# Designing a nanobody against SdhE

The target is the FAD assembly factor SdhE from unclassified Nitrosomonadales.

Target sequence: MTNIDKEIKHRSRRGLLELDLFLSGFINKGSSMMGVDDKKRLLEFLMIDDMTMLDILQKKTNPLAAHKKIVLKIESFNANALQQSRKR

Starting nanobody, numbered sequentially along the chain: QVKLEESGGGSVQTGGSLRLTCAASGRTLSIGNMGWFRQAPGKEREFVSGIILIFGITGYADSVKGRFTISRDNAKNTVDLQMNSLKPEDTAIYYCAADETRRGSLSLADADYWGQGTQVTVSS

Predicted structure:
Amino acid sequence: MTNIDKEIKHRSRRGLLELDLFLSGFINKGSSMMGVDDKKRLLEFLMIDDMTMLDILQKKTNPLAAHKKIVLKIESFNANALQQSRKR
Amino acid sequence: QVKLEESGGGSVQTGGSLRLTCAASGRTLSIGNMGWFRQAPGKEREFVSGIILIFGITGYADSVKGRFTISRDNAKNTVDLQMNSLKPEDTAIYYCAADETRRGSLSLADADYWGQGTQVTVSS
């Protein structure tokens, strides 16, 4: 696990149920295969405060242009999670 | 607890449309995701569509993409499935499923709440 992977995992734990629900699957199963540039974008997104992040995820405000790709990746991952069985 | 009731099933010809509605009652504020599964005779139950309510994120099985649309109506505590361009292979019992946000999982496959099902029949 690289240094940036450790920082991403640490900063993904928010303490708000909604944010943890949005982030945890992607961080744990989706982010490790990303290229370095995408991981840097993700880390930048994770530095946004909780209330602003929640507003972005609920479509009350737009993400920064630099974060749009990462938000779409997380949304796509979560859309696919709806149909998947939990691992045994 | 939460109770789910499906409506809107019926018989249509190929190419027709139906709109299914799932009405939730009880402790509905605890529900974080809802969706639809279907089961045809002799087949396993399969995912059709789902929605993560607080984010408005929707998901679809490949077999229904572009033909089915899931939506929610907060005023009525309902989740609807608009089914267009129906085919005979869409014939099945359609089940509403819902799970609570506190479960920490987005998956509907292991959802706690299920409706009794509504029959959809698509004839040639």

All structures and outcomes here are computed predictions about the interface, not measurements.

## CDR2 and the target's helices

The starting nanobody is the first template, and its Ile57 packs against target Phe22, Glu75 and Ala79. What is I57V expected to do to binding?

Prediction: It likely improves binding. Val57 keeps those contacts and adds target Asn78, while binder Phe55 reaches target Leu54 and Gln58, although binder Leu108 loses its hold on target Leu82. The shorter side chain may let CDR2 settle closer. This mutant becomes the template.

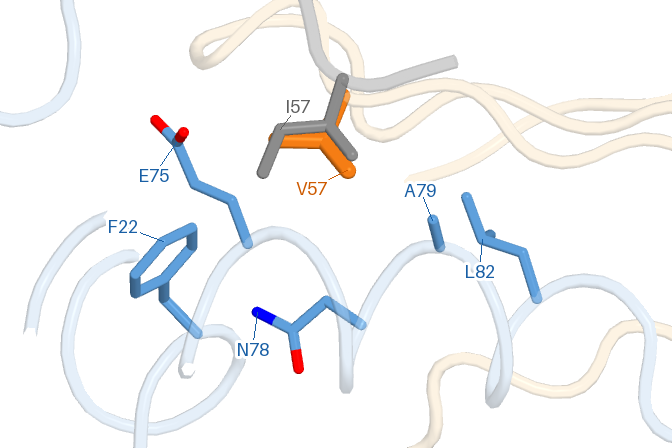
I57V beside target Phe22, Glu75, Asn78 and Ala79, with the old side chain gray, the new one orange and target residues blue. Only one of the repeated predictions is pictured each time, with dashes for its possible hydrogen bonds; only those that persist from model to model count as bonds in the text.

Binder Phe55 lies against target Glu18, Phe22, Leu54, Leu57 and Gln58. Where does F55V land relative to the template?

Prediction: Far below it, with no reliable bound pose. Valine is hydrophobic but probably too short to span this largely nonpolar patch.

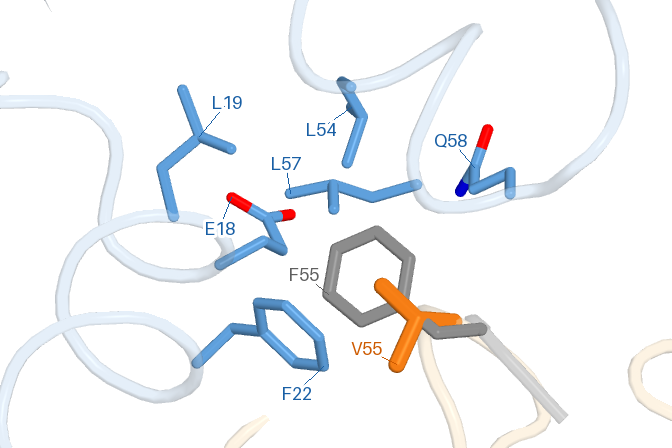
F55V among target Glu18, Phe22, Leu54, Leu57 and Gln58.

Does F55Q, which puts a polar amide on that patch, weaken the interaction?

Prediction: Yes, greatly. Gln55 keeps target Phe22 and hydrogen bonds to target Asn78, but loses the ring's other contacts. The new bond apparently cannot repay the lost packing.

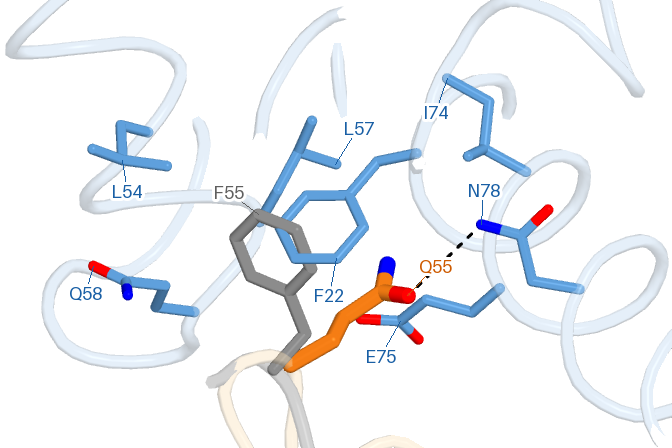
F55Q near target Phe22, Leu57 and Asn78.

Binder Gly50 grazes target Leu82, and binder Ile52 packs on target Asn78 and Leu82. With G50L and I52F together, is binding tighter, looser or the same?

Prediction: Much looser, and the complex cannot be placed with confidence. Both replacements add bulk near target Leu82, so crowding is plausible, but neither can be blamed individually.

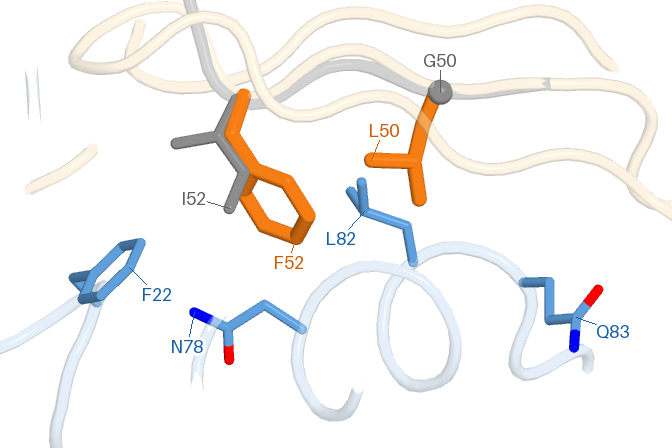
G50L and I52F laid onto the template's pose, near target Phe22, Asn78 and Leu82.

G50R changes only that glycine. Is binding stronger or weaker?

Prediction: Much weaker, again without a dependable pose. Both leucine and arginine may need more room than position 50 offers.

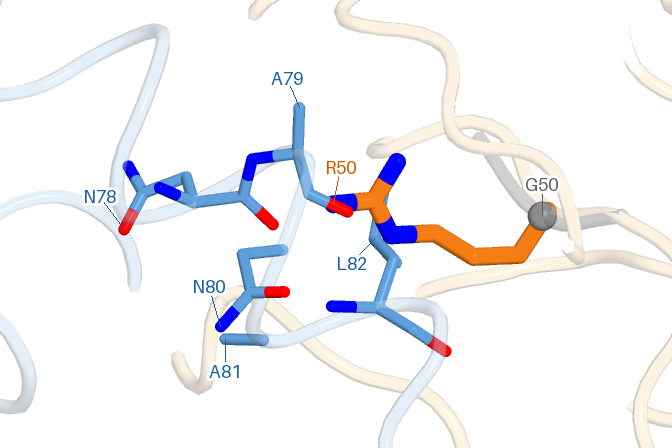
G50R laid onto the template's pose, near target Asn78, Ala81 and Leu82.

## CDR3 and the far end of CDR2

Binder Ala109, in CDR3, only brushes target Gln84, Ser85 and Arg86. How would you characterise binding after A109Y?

Prediction: Essentially unchanged. Tyr109 packs on target Gln83, Gln84 and Ser85, and the backbone of binder Tyr60 hydrogen bonds to target Gln83. However, binder contacts with target Glu18, Leu21 and Asn78 are lost, which may cancel the gains. The template keeps alanine.

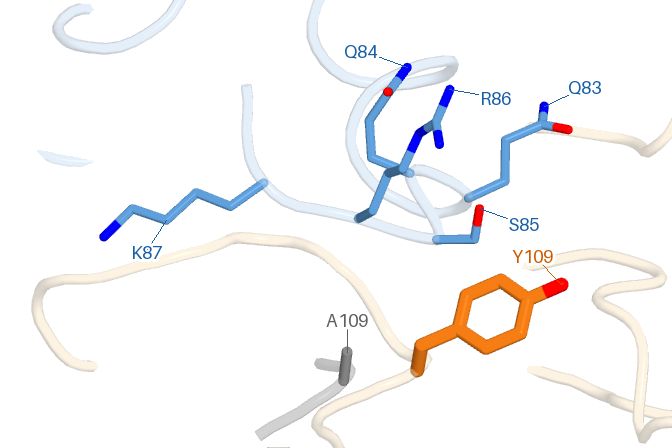
A109Y beside target Gln83, Gln84, Ser85 and Arg86.

Binder Gly59, in CDR2, makes glancing contact with target Ala79 and Leu82. What is the expected effect of G59L?

Prediction: Binding is likely severely impaired, and no convincing pose emerges. Leucine may collide with the target helix or disturb a backbone shape that suits glycine.

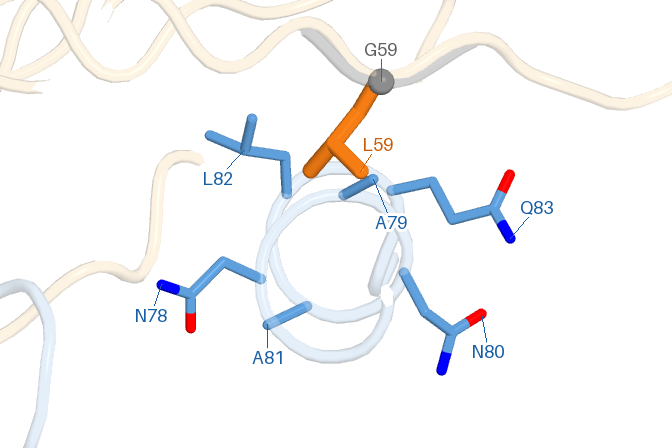
G59L laid onto the template's pose, near target Ala79, Leu82 and Gln83.

Binder Gly104 skims target Leu21 and Ser24, while binder Asp110 has no consistent partner. Where does the G104R and D110E mutant land?

Prediction: Below the template. Arg104 only grazes target Leu21, and Glu110 finds no steady contact. Despite gains at target Leu82 and Phe22, binder Thr101 and Leu106 both lose target Leu21. CDR3 may have shifted, though which replacement is responsible is unclear.

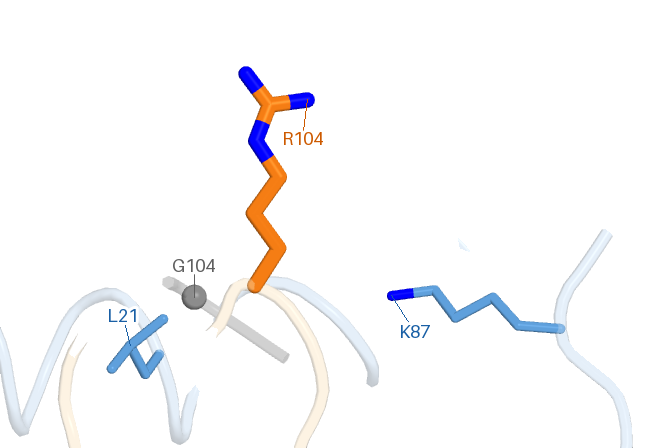
G104R with target Leu21 and Lys87.

In the template, binder Asp99 has no steady target contact, and Ala109 still brushes target Gln84 to Arg86. Does combining D99R with A109Y weaken the interaction?

Prediction: No, it tightens. Tyr109 packs on target Gln83 and Ser85, while Arg99 has no steady partner. Since A109Y alone made little difference, D99R appears to help, at least alongside the tyrosine, but the contacts do not show why. Both replacements enter the template.

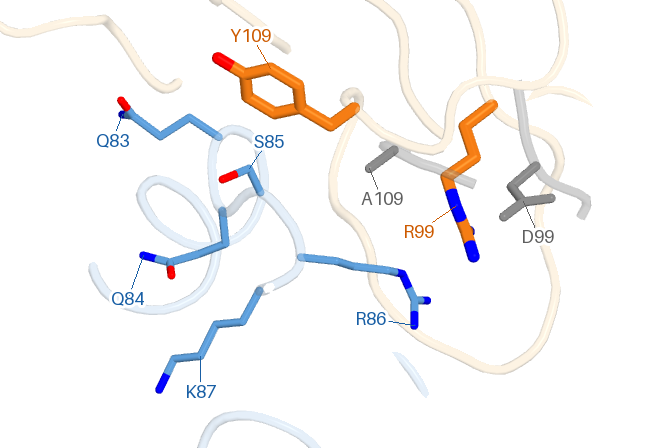
D99R and A109Y, with target Gln83 through Lys87.

## Side chains along CDR2

Binder Phe55 still covers the patch around target Phe22, Leu54 and Leu57. Is binding with F55D tighter, looser or the same?

Prediction: Much looser, with no trustworthy pose. Aspartate gives up the ring's packing and probably adds the cost of burying a negative charge near target Glu18.

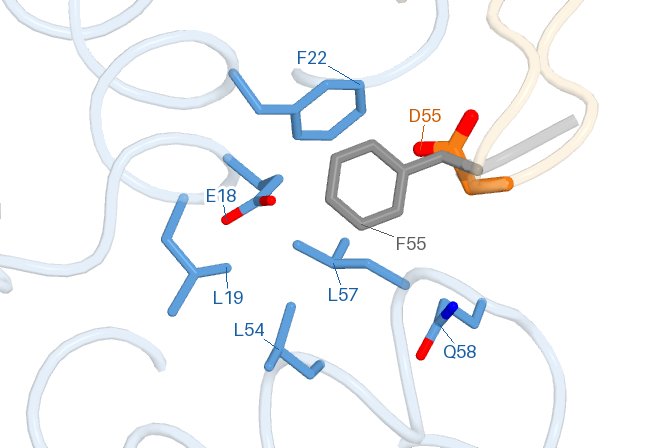
F55D laid onto the template's pose, among target Glu18, Phe22, Leu54 and Leu57.

Binder Thr58 has only a faint contact with target Ala79. Does T58E make binding stronger or weaker?

Prediction: Much weaker, and the binding arrangement becomes uncertain. So slight a contact does not explain this, although threonine may support the strand leaving CDR2.

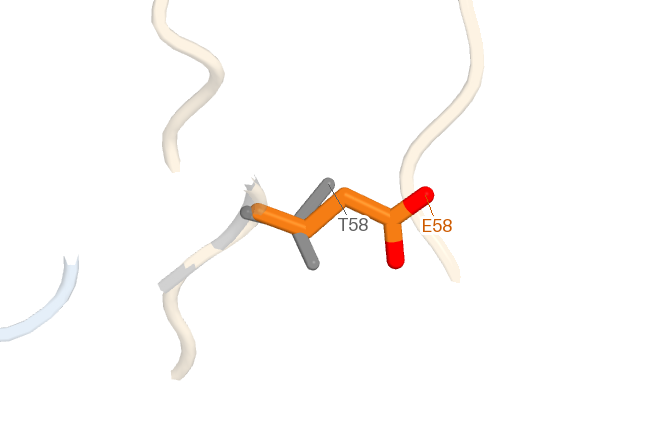
T58E laid onto the template's pose, with no target residue close enough to draw.

Binder Ile54 packs against target Glu18 and Gln58. How would you characterise binding after I54S?

Prediction: Severely impaired, with no well-defined complex. Even polar target residues have nonpolar carbon stems, and serine is probably too small and polar to pack against them.

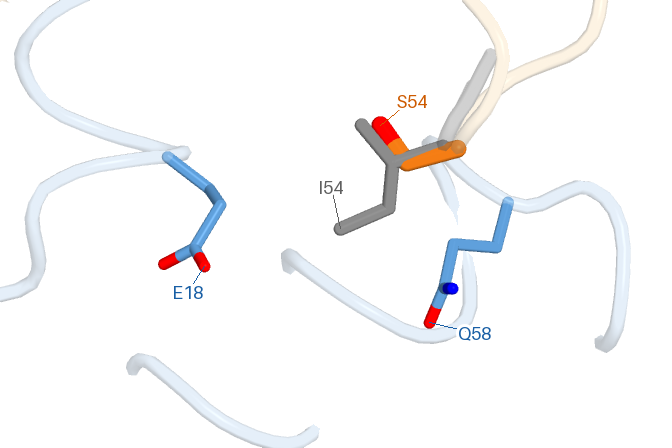
I54S laid onto the template's pose, beside target Glu18 and Gln58.

## Across the three CDR loops

Binder Ser105, in CDR3, lightly touches target Arg86. What is S105Y expected to do?

Prediction: It likely impairs binding. Tyr105 merely grazes target Leu21, so the ring seems to add bulk without finding a surface to rest on.

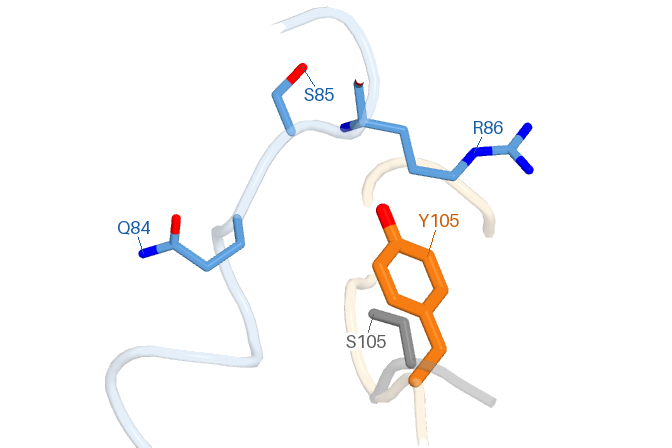
S105Y with target Gln84, Ser85 and Arg86.

Binder Asn33, in CDR1, packs on target Leu82, and binder Tyr109 on target Gln83 and Ser85. Where does the N33L and Y109D mutant land?

Prediction: Below the template. Leu33 and Asp109 make only marginal contact, and binder Ser107 and Leu108 lose their hydrogen bonds to the backbone of target Gln84 and Leu82. This stretch probably loosens, but the two effects cannot be separated.

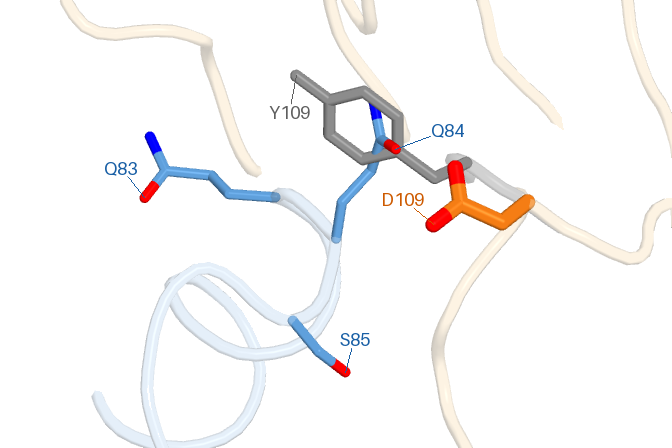
Y109D beside target Gln83, Gln84 and Ser85.

Does I54L, which reshapes the binder side chain resting on target Glu18 and Gln58, weaken the interaction?

Prediction: No, it is essentially unaffected. Leu54 keeps the same partners. Set beside the serine mutant, this suggests that nonpolar bulk matters more here than exact branching. The template retains isoleucine.

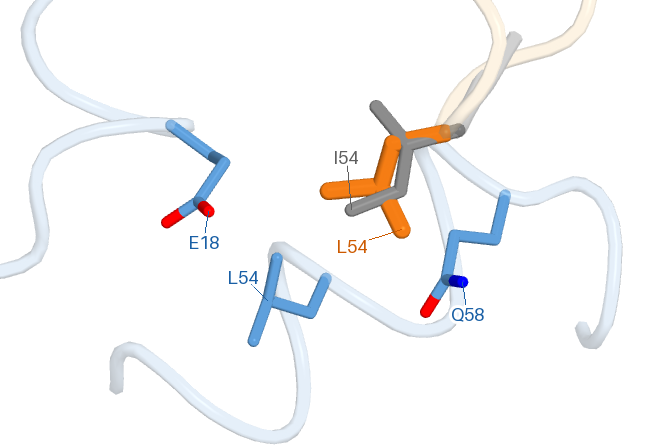
I54L near target Glu18, Leu54 and Gln58.

F55L puts a sizeable aliphatic side chain where the binder's ring meets target Glu18, Phe22, Leu54, Leu57 and Gln58. Is binding tighter, looser or the same?

Prediction: Much looser. Leu55 keeps only target Phe22, and binder Val57 loses its own contact with that residue. Taken with valine, glutamine and aspartate, this suggests the patch needs the reach and flat face of a ring.

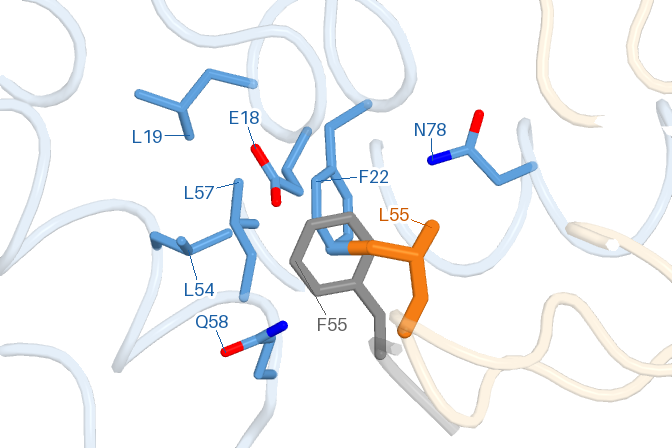
F55L among target Glu18, Phe22, Leu54, Leu57 and Gln58.

Binder Leu106, in CDR3, packs on target Asn78. Does L106Y make binding stronger or weaker?

Prediction: Stronger. Tyr106 keeps target Asn78, adds packing on target Leu21 and Phe22, and hydrogen bonds to the Phe22 backbone. The ring probably bridges these helical surfaces while its hydroxyl finds a polar partner. This mutant becomes the template.

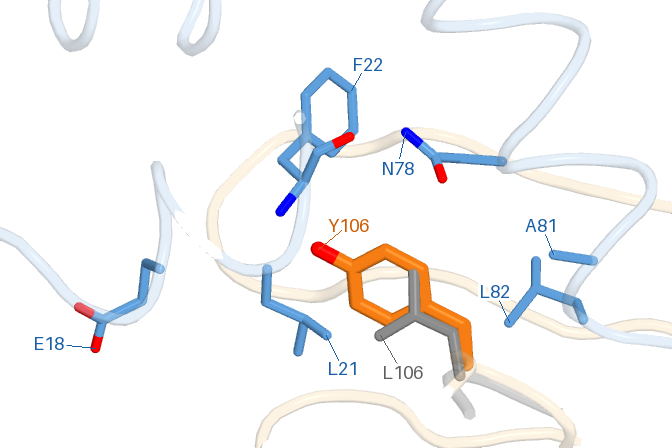
L106Y among target Leu21, Phe22, Asn78 and Leu82.

## What the target wants from a binder

The best design carries I57V, D99R, L106Y and A109Y. It has a confidently modelled interface and is predicted to bind far better than the starting nanobody.

Final sequence: QVKLEESGGGSVQTGGSLRLTCAASGRTLSIGNMGWFRQAPGKEREFVSGIILIFGVTGYADSVKGRFTISRDNAKNTVDLQMNSLKPEDTAIYYCAARETRRGSYSLYDADYWGQGTQVTVSS

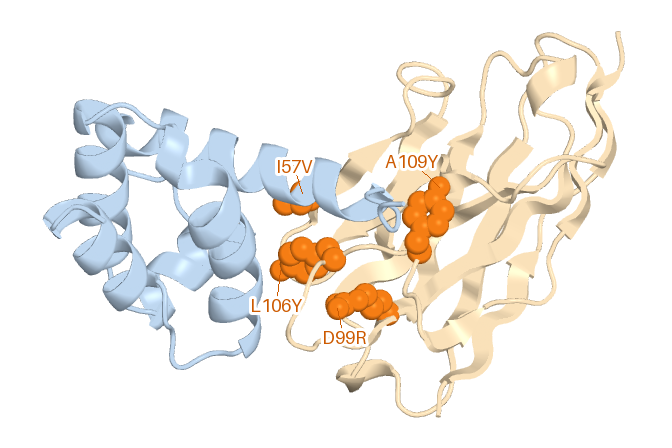
The final complex, with the target pale blue, the binder pale orange and the changed side chains as orange spheres.

The predictions favor close packing around target Phe22. On the binder, that means phenylalanine at 55 to reach target Leu54 and Leu57, isoleucine or leucine at 54, a compact valine at 57, and tyrosine at 106 for both packing and a hydrogen bond.

They also favor preserving the contacts around target Leu82, where binder Asn33, Phe47, Ile52 and Leu108 pack and the backbone of Ser107 and Leu108 hydrogen bonds to the target. Binder Arg103 forms a modelled salt bridge with target Asp20, though its value is untested. Arg99 and Tyr109 are favored as a pair.

The predictions argue against smaller or polar replacements for binder Phe55, serine at 54, bulk in place of Gly50 or Gly59, glutamate at 58 and tyrosine at 105. A residue that hardly touches the target is not necessarily free to change.